# Mutating a nanobody against a DUF2622 protein

The surface this nanobody covered in the models was a mixed one: a partly hydrophobic helix, a neighbouring stretch rich in arginine, and a positively charged C-terminal tail. It belonged to a DUF2622 domain-containing protein from Enterobacterales.

Target sequence: MNMPTYLARVELYNAEPEDYEGLHKYMLSLGFRRTIPHGDGSYNQLPDGTYVSEKGGDIYQIRSQISDYADRLSRYRASVFVCEFSQCAWYLYPAKTR

Starting nanobody: EVQLVESGGGLVQPGGSLRLSCAASGVVSSDDAMGWFRQAPGKGREFVATHVFLDGKVRTNYADSVKGRFTISRDNAGNSVYLQMNSLRAEDTAVYYCLFLPNRSSGTDDKSEYWGQGTQVTVSS

Folding the sequences together gives this model.
């Protein structure tokens, strides 16, 4: 059974670089990465504040989990958008992965 | 620059156990995040487990499919992360990839993710 694929877009307001580092680590702890695979197995870098995860779970709970942490980093409540997708198209630069 | 060396994959029977290791070379900090993802043939790279230091404490997280069976740990020096896999099932068959995400605090937006080359785990009678 294929798990859903979620995209999350998070915008922090008036945040410091350390706050973004914390956000990235938190999103990773939820299984969200800042890269997306190319069909050839390599990876491409998503735009700032954009994350992708193949995982189970309730989309409303996922959005709430992200907001719980992101809101603490942002001067105003963070903007958090989460969607499930099955198809995407993009033009992105290659990620530096090892 | 960080290089990752994975080991511990192999063939194991259902119900068996296996321990994966991932050693990071180069400059390593306790604030760096490490974790495991896996990829079965024809599928995307699925989250398995993470070990992060955040808000002054260690957080470990697991995919629902492995919770209670897999345990992620990290040595005291912080250079290595391990995945103890117990009660293995056929659906755990995959290439397991170690992930390393460096903590960059200087304002430089380094979006690099470091991945190992993967180690095959096969659960079969």
């Amino acid at each position: 059974m294929n798990m859903p694929t979620y995209l999350a877009r998070v915008e922090l307001y008036n945040a410091e670089p350390e706050d973004y580092e914390g956000l990235h680590k938190y999103m990773l702890s939820l299984g969200f990465r800042r890269t997306i695979p190319h069909g050839d197995g390599s990876y491409n870098q998503l735009p700032d504040g954009t994350y992708v995860s193949e995982k189970g779970g309730d989309i409303y709970q996922i959005r709430s989990q992200i907001s719980d942490y992101a809101d603490r980093l942002s001067r105003y409540r963070a903007s958090v958008f989460v969607c499930e997708f099955s198809q995407c198209a993009w033009y992105l630069y290659p990620a530096k992965t090892r | 620059e960080v290089q990752l060396v994975e080991s511990g994959g192999g063939l194991v029977q259902p119900g068996g156990s296996l321990r994966l290791s991932c050693a990071a070379s180069g400059v390593v900090s306790s604030d760096d995040a490490m974790g495991w993802f896996r990829q079965a043939p024809g599928k995307g790279r699925e989250f398995v487990a993470t070990h992060v230091f955040l808000d002054g404490k260690v957080r470990t997280n697991y995919a629902d499919s492995v919770k209670g069976r897999f345990t992620i740990s990290r040595d005291n020096a912080g250079n290595s992360v391990y995945l103890q896999m117990n009660s293995l099932r056929a659906e755990d068959t995959a290439v397991y990839y170690c992930l390393f995400l460096p903590n960059r605090s200087s304002g430089t937006d380094d979006k690099s993710e470091y991945w190992g080359q993967g180690t095959q785990v096969t659960v079969s009678s």

Nothing was measured in a lab: the structures were computed, and each effect was judged from how the predicted interface rated. Residues are numbered sequentially along each chain, not by an antibody scheme.

At the start, the binder's CDR2 lay against target Lys25, Tyr26 and Tyr69, its CDR3 reached Leu28, Arg33 and the tail around Lys96, and several framework residues joined in. Each trial was built on the best design up to that point, called the working design.

## Trial 1: Lys111His

If Lys111His was made, the binder was predicted to bind better. Its CDR3 lysine had only grazed target Arg34 and Gln45, and histidine made no lasting contact, so the gain may have come from removing a positive charge near an arginine. Elsewhere, binder Phe47 and Val52 gained packing against the target. His111 entered the working design.

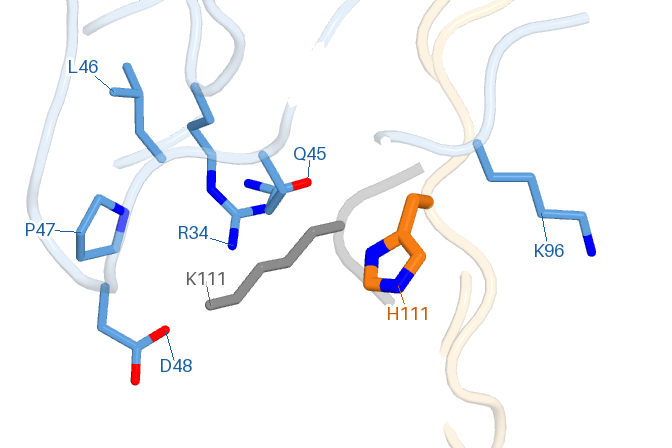
Lys111His near target Arg34, Gln45 and Lys96, with the old side chain gray, the new one orange and target residues blue. Here and below, any dashes link polar atoms that lie close in one sampled model; some don't hold up in repeat predictions, and the text doesn't count them.

## Trial 2: Phe53Trp

With Phe53Trp, predicted affinity fell. This CDR2 residue hydrogen-bonded to target Lys25 through its backbone both before and after. The larger ring added no contact, and the loss had no clear explanation. Phe53 stayed.

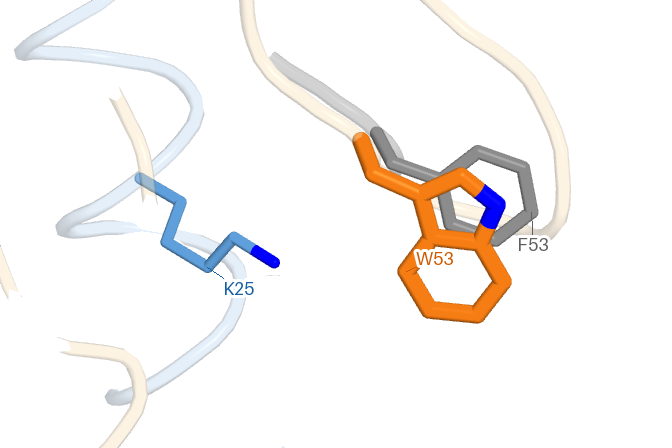
Phe53Trp beside target Lys25.

## Trial 3: Thr50Glu and Leu101Trp

Given Thr50Glu and Leu101Trp, modelled binding dropped sharply, and the binder could not be placed reliably. Thr50 in CDR2 had rested on target Leu28 and Ser29 and hydrogen-bonded to the Ser29 backbone, while Leu101 in CDR3 also touched Leu28. A charge and a bulky ring may have been too much for this close-fitting patch, though either could have been responsible. Both were discarded.

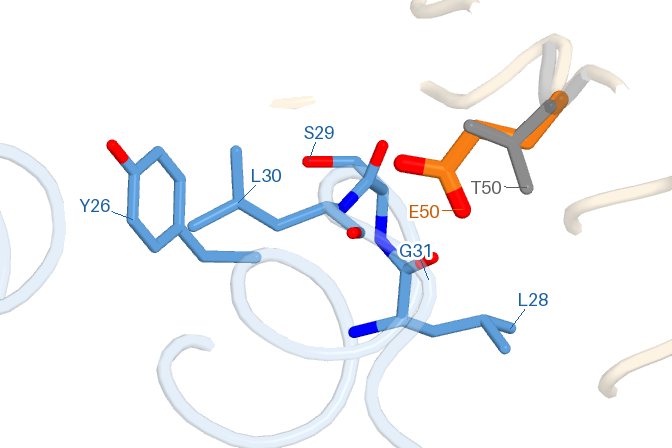
Thr50Glu near target Leu28 and Ser29, with the variant laid onto the earlier pose.

## Trial 4: Leu99Phe and His111Tyr

What Leu99Phe and His111Tyr did to predicted binding was reduce it greatly. Binder position 99, in CDR3, still met target Leu28, and Tyr111 gained packing on target His24 and Arg34. However, binder Thr50 lost its hydrogen bond to Ser29, and Val52 left Lys25 and Ser29. The added bulk may have eased CDR2 away from the helix. Neither mutation was kept.

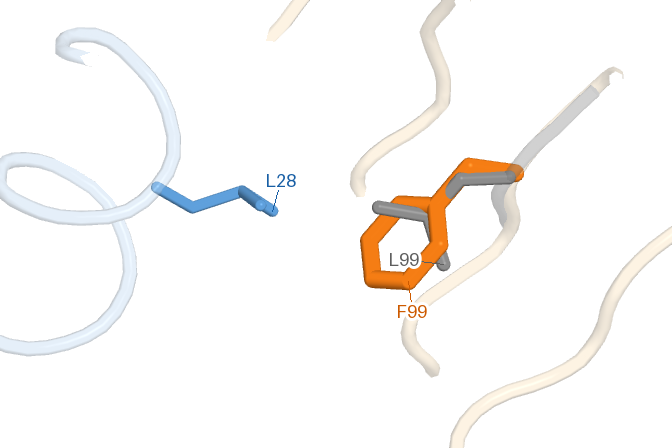
Leu99Phe against target Leu28.

## Trial 5: Leu54Phe and Arg59Lys

If Leu54Phe and Arg59Lys were made, the binder was expected to bind far worse, and no dependable pose emerged. In CDR2, Leu54 had nestled among target Gly22, Lys25, Tyr26 and Tyr69, and Arg59 had sat near the like-charged target Arg72. A rigid ring might fit poorly in the leucine's place, but the two effects could not be separated. The working design stood.

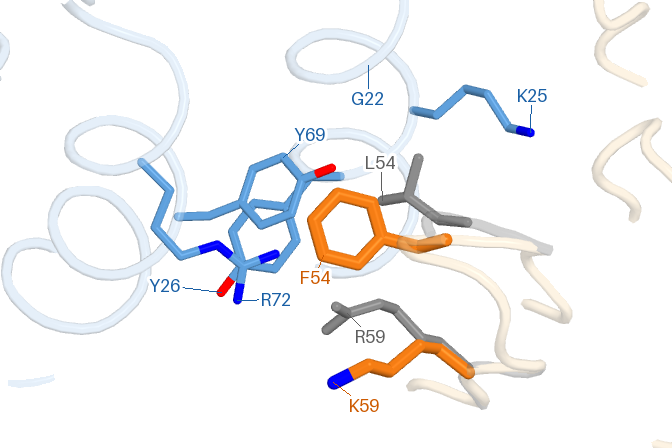
Leu54Phe and Arg59Lys near target Lys25, Tyr26, Tyr69 and Arg72, with the variant laid onto the earlier pose.

## Trial 6: Glu113Asp

When the binder carried Glu113Asp, its computed affinity fell steeply. The CDR3 glutamate had formed a salt bridge with target Arg33, a hydrogen bond to Thr35 and backbone pairing with Arg98. Aspartate engaged target Arg34 instead, and the pose shifted. It had the same charge but was one carbon shorter, which suggested that reach mattered. Glu113 remained.

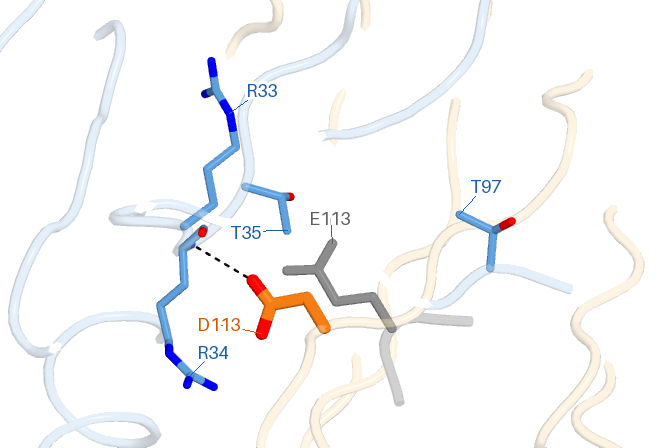
Glu113Asp among target Arg33, Arg34 and Thr35.

## Trial 7: Asn103Glu and His111Glu

Predicted binding rose with Asn103Glu and His111Glu. In CDR3, Asn103 had only brushed target Glu21 and Lys25, and His111 had lacked a partner. Now Glu103 formed a salt bridge with Lys25, and Glu111 formed one with target Arg34. Framework Glu46 also came to rest against target Glu54. Pairing acids with nearby bases plausibly helped, although the share of each was unknown. Both joined the working design.

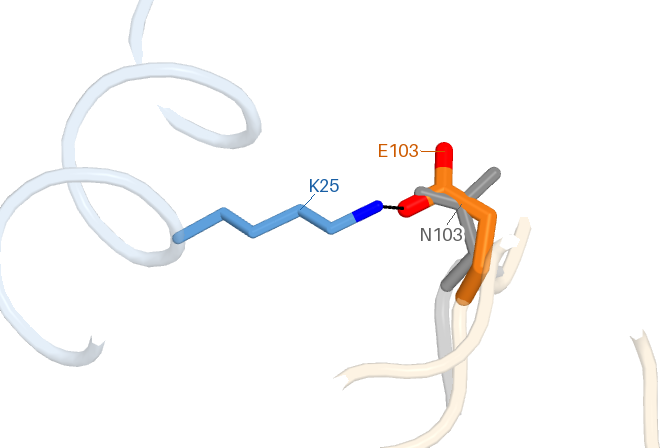
Asn103Glu beside target Lys25.

## Trial 8: Glu103Met and Ser112Trp

The effect of Glu103Met and Ser112Trp was to weaken modelled binding. Methionine packed against target Lys25 but gave up the salt bridge. At CDR3 position 112, serine had touched target Lys96, whereas tryptophan spread across Lys96, Thr97 and Arg98. The lost charge pair, the larger ring or both could have been the cost. Neither was carried forward.

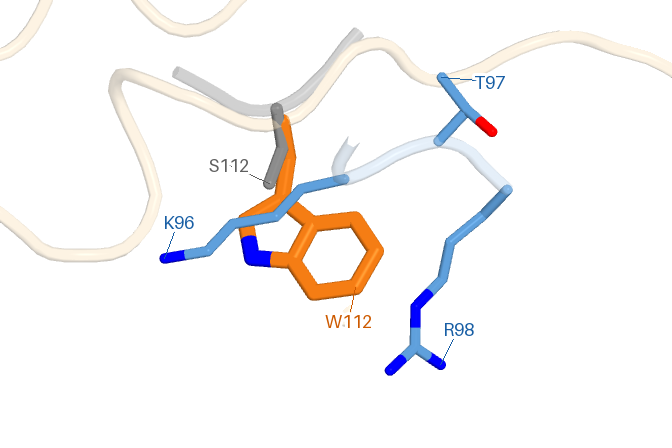
Ser112Trp along target Lys96, Thr97 and Arg98.

## Trial 9: Val28Ile and Ser112Trp

If Val28Ile and Ser112Trp were made, the prediction was for poorer binding. Binder position 28, in CDR1, had no regular target contact with either side chain. Trp112 again covered the target's tail, while binder Glu46 lost its packing on Glu54. This cast suspicion on the tryptophan without isolating it, and the pair was set aside.

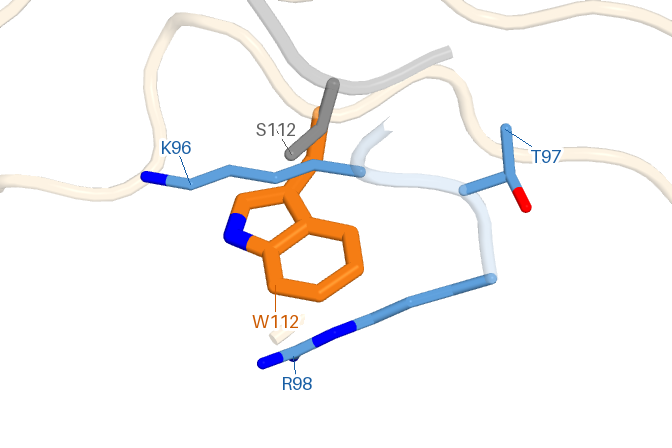
Ser112Trp with target Lys96, Thr97 and Arg98.

## Trial 10: Arg59Lys

With the binder carrying Arg59Lys alone, expected affinity fell a long way. The lysine no longer sat close to target Arg72 and scarcely reached Tyr26. Framework Glu46 and Phe47 lost their hold on the target's Glu54 and Lys55 region. Easing a like-charge encounter might have seemed helpful, and the local contacts did not explain this wider loosening. Arg59 was retained.

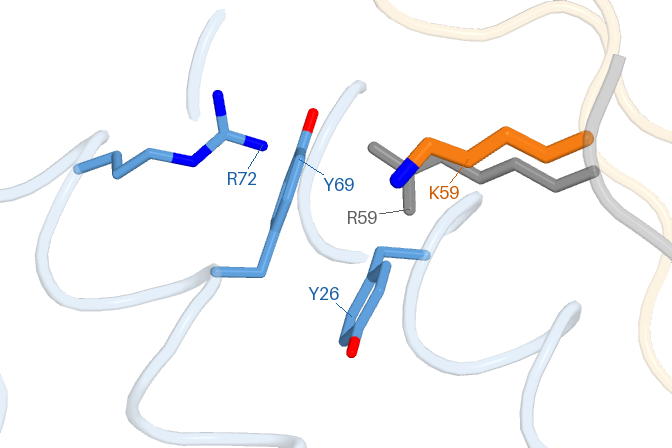
Arg59Lys near target Tyr26, Tyr69 and Arg72.

## Trial 11: Phe53Trp and Ser112Trp

Computed binding, given Phe53Trp and Ser112Trp, dropped heavily. Binder Trp53 kept the backbone bond to target Lys25, Trp112 lay along the tail, and binder Glu46 again left Glu54. Phe53Trp had already been unfavorable alone, so the penalties may have added up. Both were dropped.

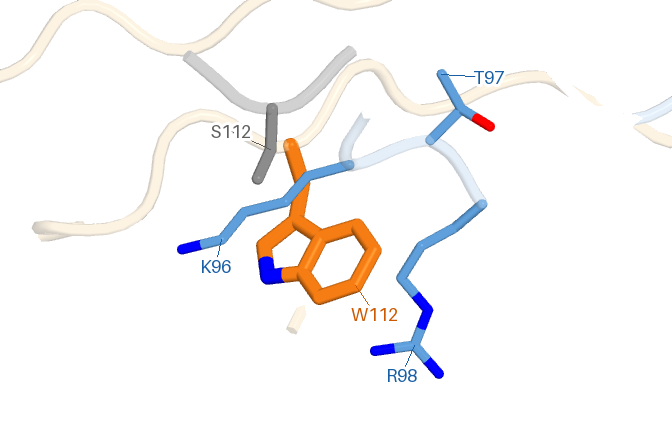
Ser112Trp next to target Lys96, Thr97 and Arg98.

## Trial 12: Glu113Asp

What Glu113Asp did to the current working design was cut its predicted binding severely. Aspartate kept the hydrogen bond to target Thr35 and backbone pairing with Lys96, but lost the Arg33 salt bridge and the pairing with Arg98. New hydrogen bonds from binder Gly44 and Ser112 apparently did not compensate. The glutamate stayed.

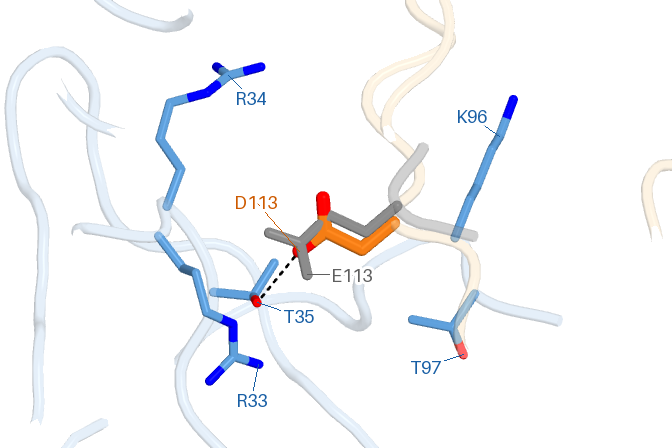
Glu113Asp near target Arg33, Thr35 and Lys96.

## Trial 13: Ser112Tyr and Glu113Asp

If Ser112Tyr and Glu113Asp were made, the binder was modelled as binding much worse. Tyr112 added packing on target Arg98 to the existing Lys96 contact. Asp113 held Arg33 and the tail's backbone this time, but let go of Thr35. Aspartate seemed unable to serve Arg33 and Thr35 together, although the tyrosine may also have contributed. Neither was adopted.

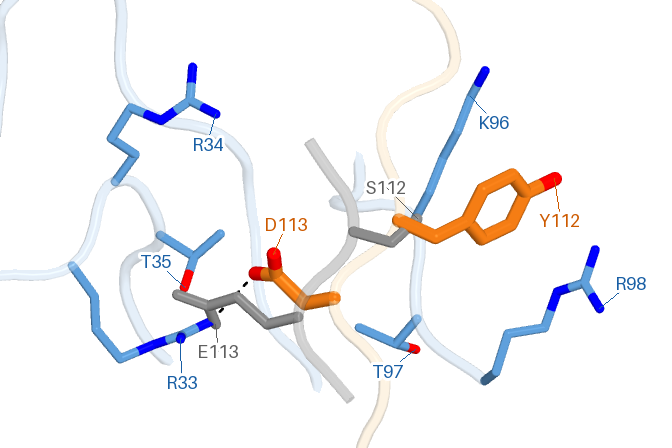
Ser112Tyr and Glu113Asp near target Arg33, Thr35, Lys96 and Arg98.

## Trial 14: Glu113Trp

Once the binder carried Glu113Trp, its predicted affinity plunged, and no trustworthy pose was found. A large neutral ring could not reproduce the glutamate's salt bridge to target Arg33, and it probably crowded the polar site around Thr35. The working design was unchanged.

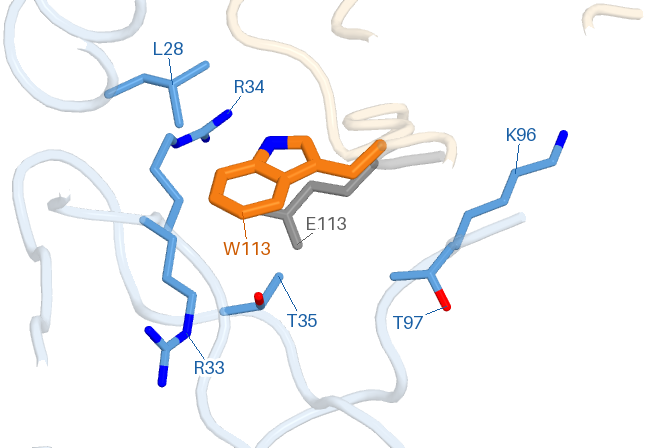
Glu113Trp with target Arg33, Thr35 and Lys96.

## Trial 15: Leu54Phe and Glu113Asp

Expected binding declined steeply with Leu54Phe and Glu113Asp. The pose moved: binder Phe54 left target Lys25, kept Tyr26 and Tyr69, and reached Asp68 and Arg72, while Asp113 held nothing consistently. Since Glu113Asp was very costly alone, this said little about the phenylalanine. Both were rejected.

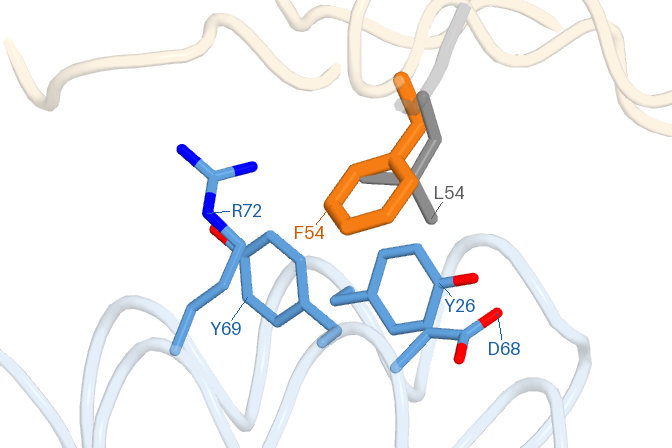
Leu54Phe among target Tyr26, Asp68, Tyr69 and Arg72, with the old binder laid onto the new pose.

## Trial 16: Ser112Leu

What Ser112Leu did to computed binding was lower it. Leucine lay against target Lys96 as serine had, so the contacts gave no reason for the decline. Greater hydrophobicity alone was evidently not enough here, and Ser112 stayed.

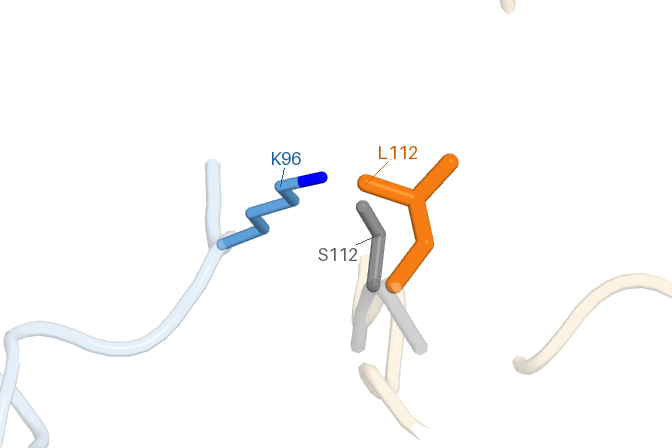
Ser112Leu against target Lys96.

## Trial 17: Leu101Val and Ser112Ile

If Leu101Val and Ser112Ile were made, the binder was predicted to bind better. The smaller Val101 still touched target Leu28, and Ile112 still touched Lys96. Binder Asp110 gained packing on Lys96, while Leu99 left Leu28. Both new side chains branch at the beta carbon, which favors an extended backbone and may have steadied CDR3, but neither was tested alone. Both were kept.

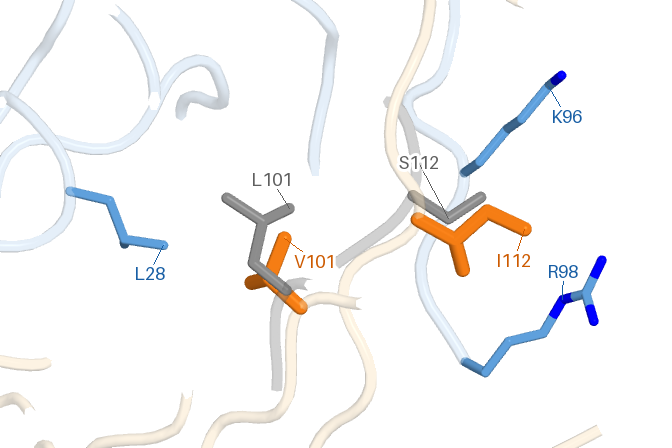
Leu101Val and Ser112Ile with target Leu28, Lys96 and Arg98.

## The resulting design

The best design overall came from trial 17 and differed from the start by Leu101Val, Asn103Glu, Lys111Glu and Ser112Ile, all in CDR3. Its interface was confidently modelled, and its predicted binding was far better than the starting nanobody's.

Final sequence: EVQLVESGGGLVQPGGSLRLSCAASGVVSSDDAMGWFRQAPGKGREFVATHVFLDGKVRTNYADSVKGRFTISRDNAGNSVYLQMNSLRAEDTAVYYCLFVPERSSGTDDEIEYWGQGTQVTVSS

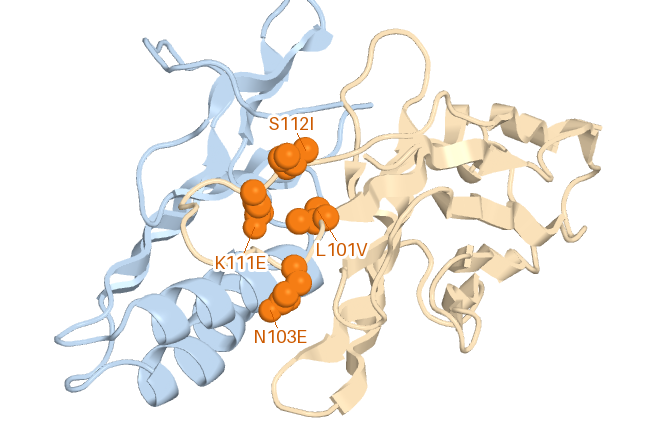
The whole final complex, with the target pale blue, the binder pale orange and the changed side chains as orange spheres.

## What this target wants from a binder

The predictions favored acidic side chains facing the target's basic ones. The clearest case was binder Glu113, long enough to engage both Arg33 and Thr35 while its backbone paired with the tail. Glu103 opposite Lys25 and Glu111 opposite Arg34, introduced together, extended that pattern.

Along the helix, the models favored modestly sized side chains: binder Thr50 at Ser29, Val101 at Leu28, and Leu54 between Lys25, Tyr26 and Tyr69. Ile112 suited target Lys96, at least alongside Val101. Framework Phe37, Phe47 and Trp115 supplied further packing and were never varied.

The predictions argued against aspartate or tryptophan at binder position 113, lysine in place of Arg59, tryptophan at 53 and leucine at 112. Every variant that introduced a phenylalanine, tyrosine or tryptophan fared worse, though most carried another mutation too. On this surface, well-placed charge and a compact fit were favored over added bulk.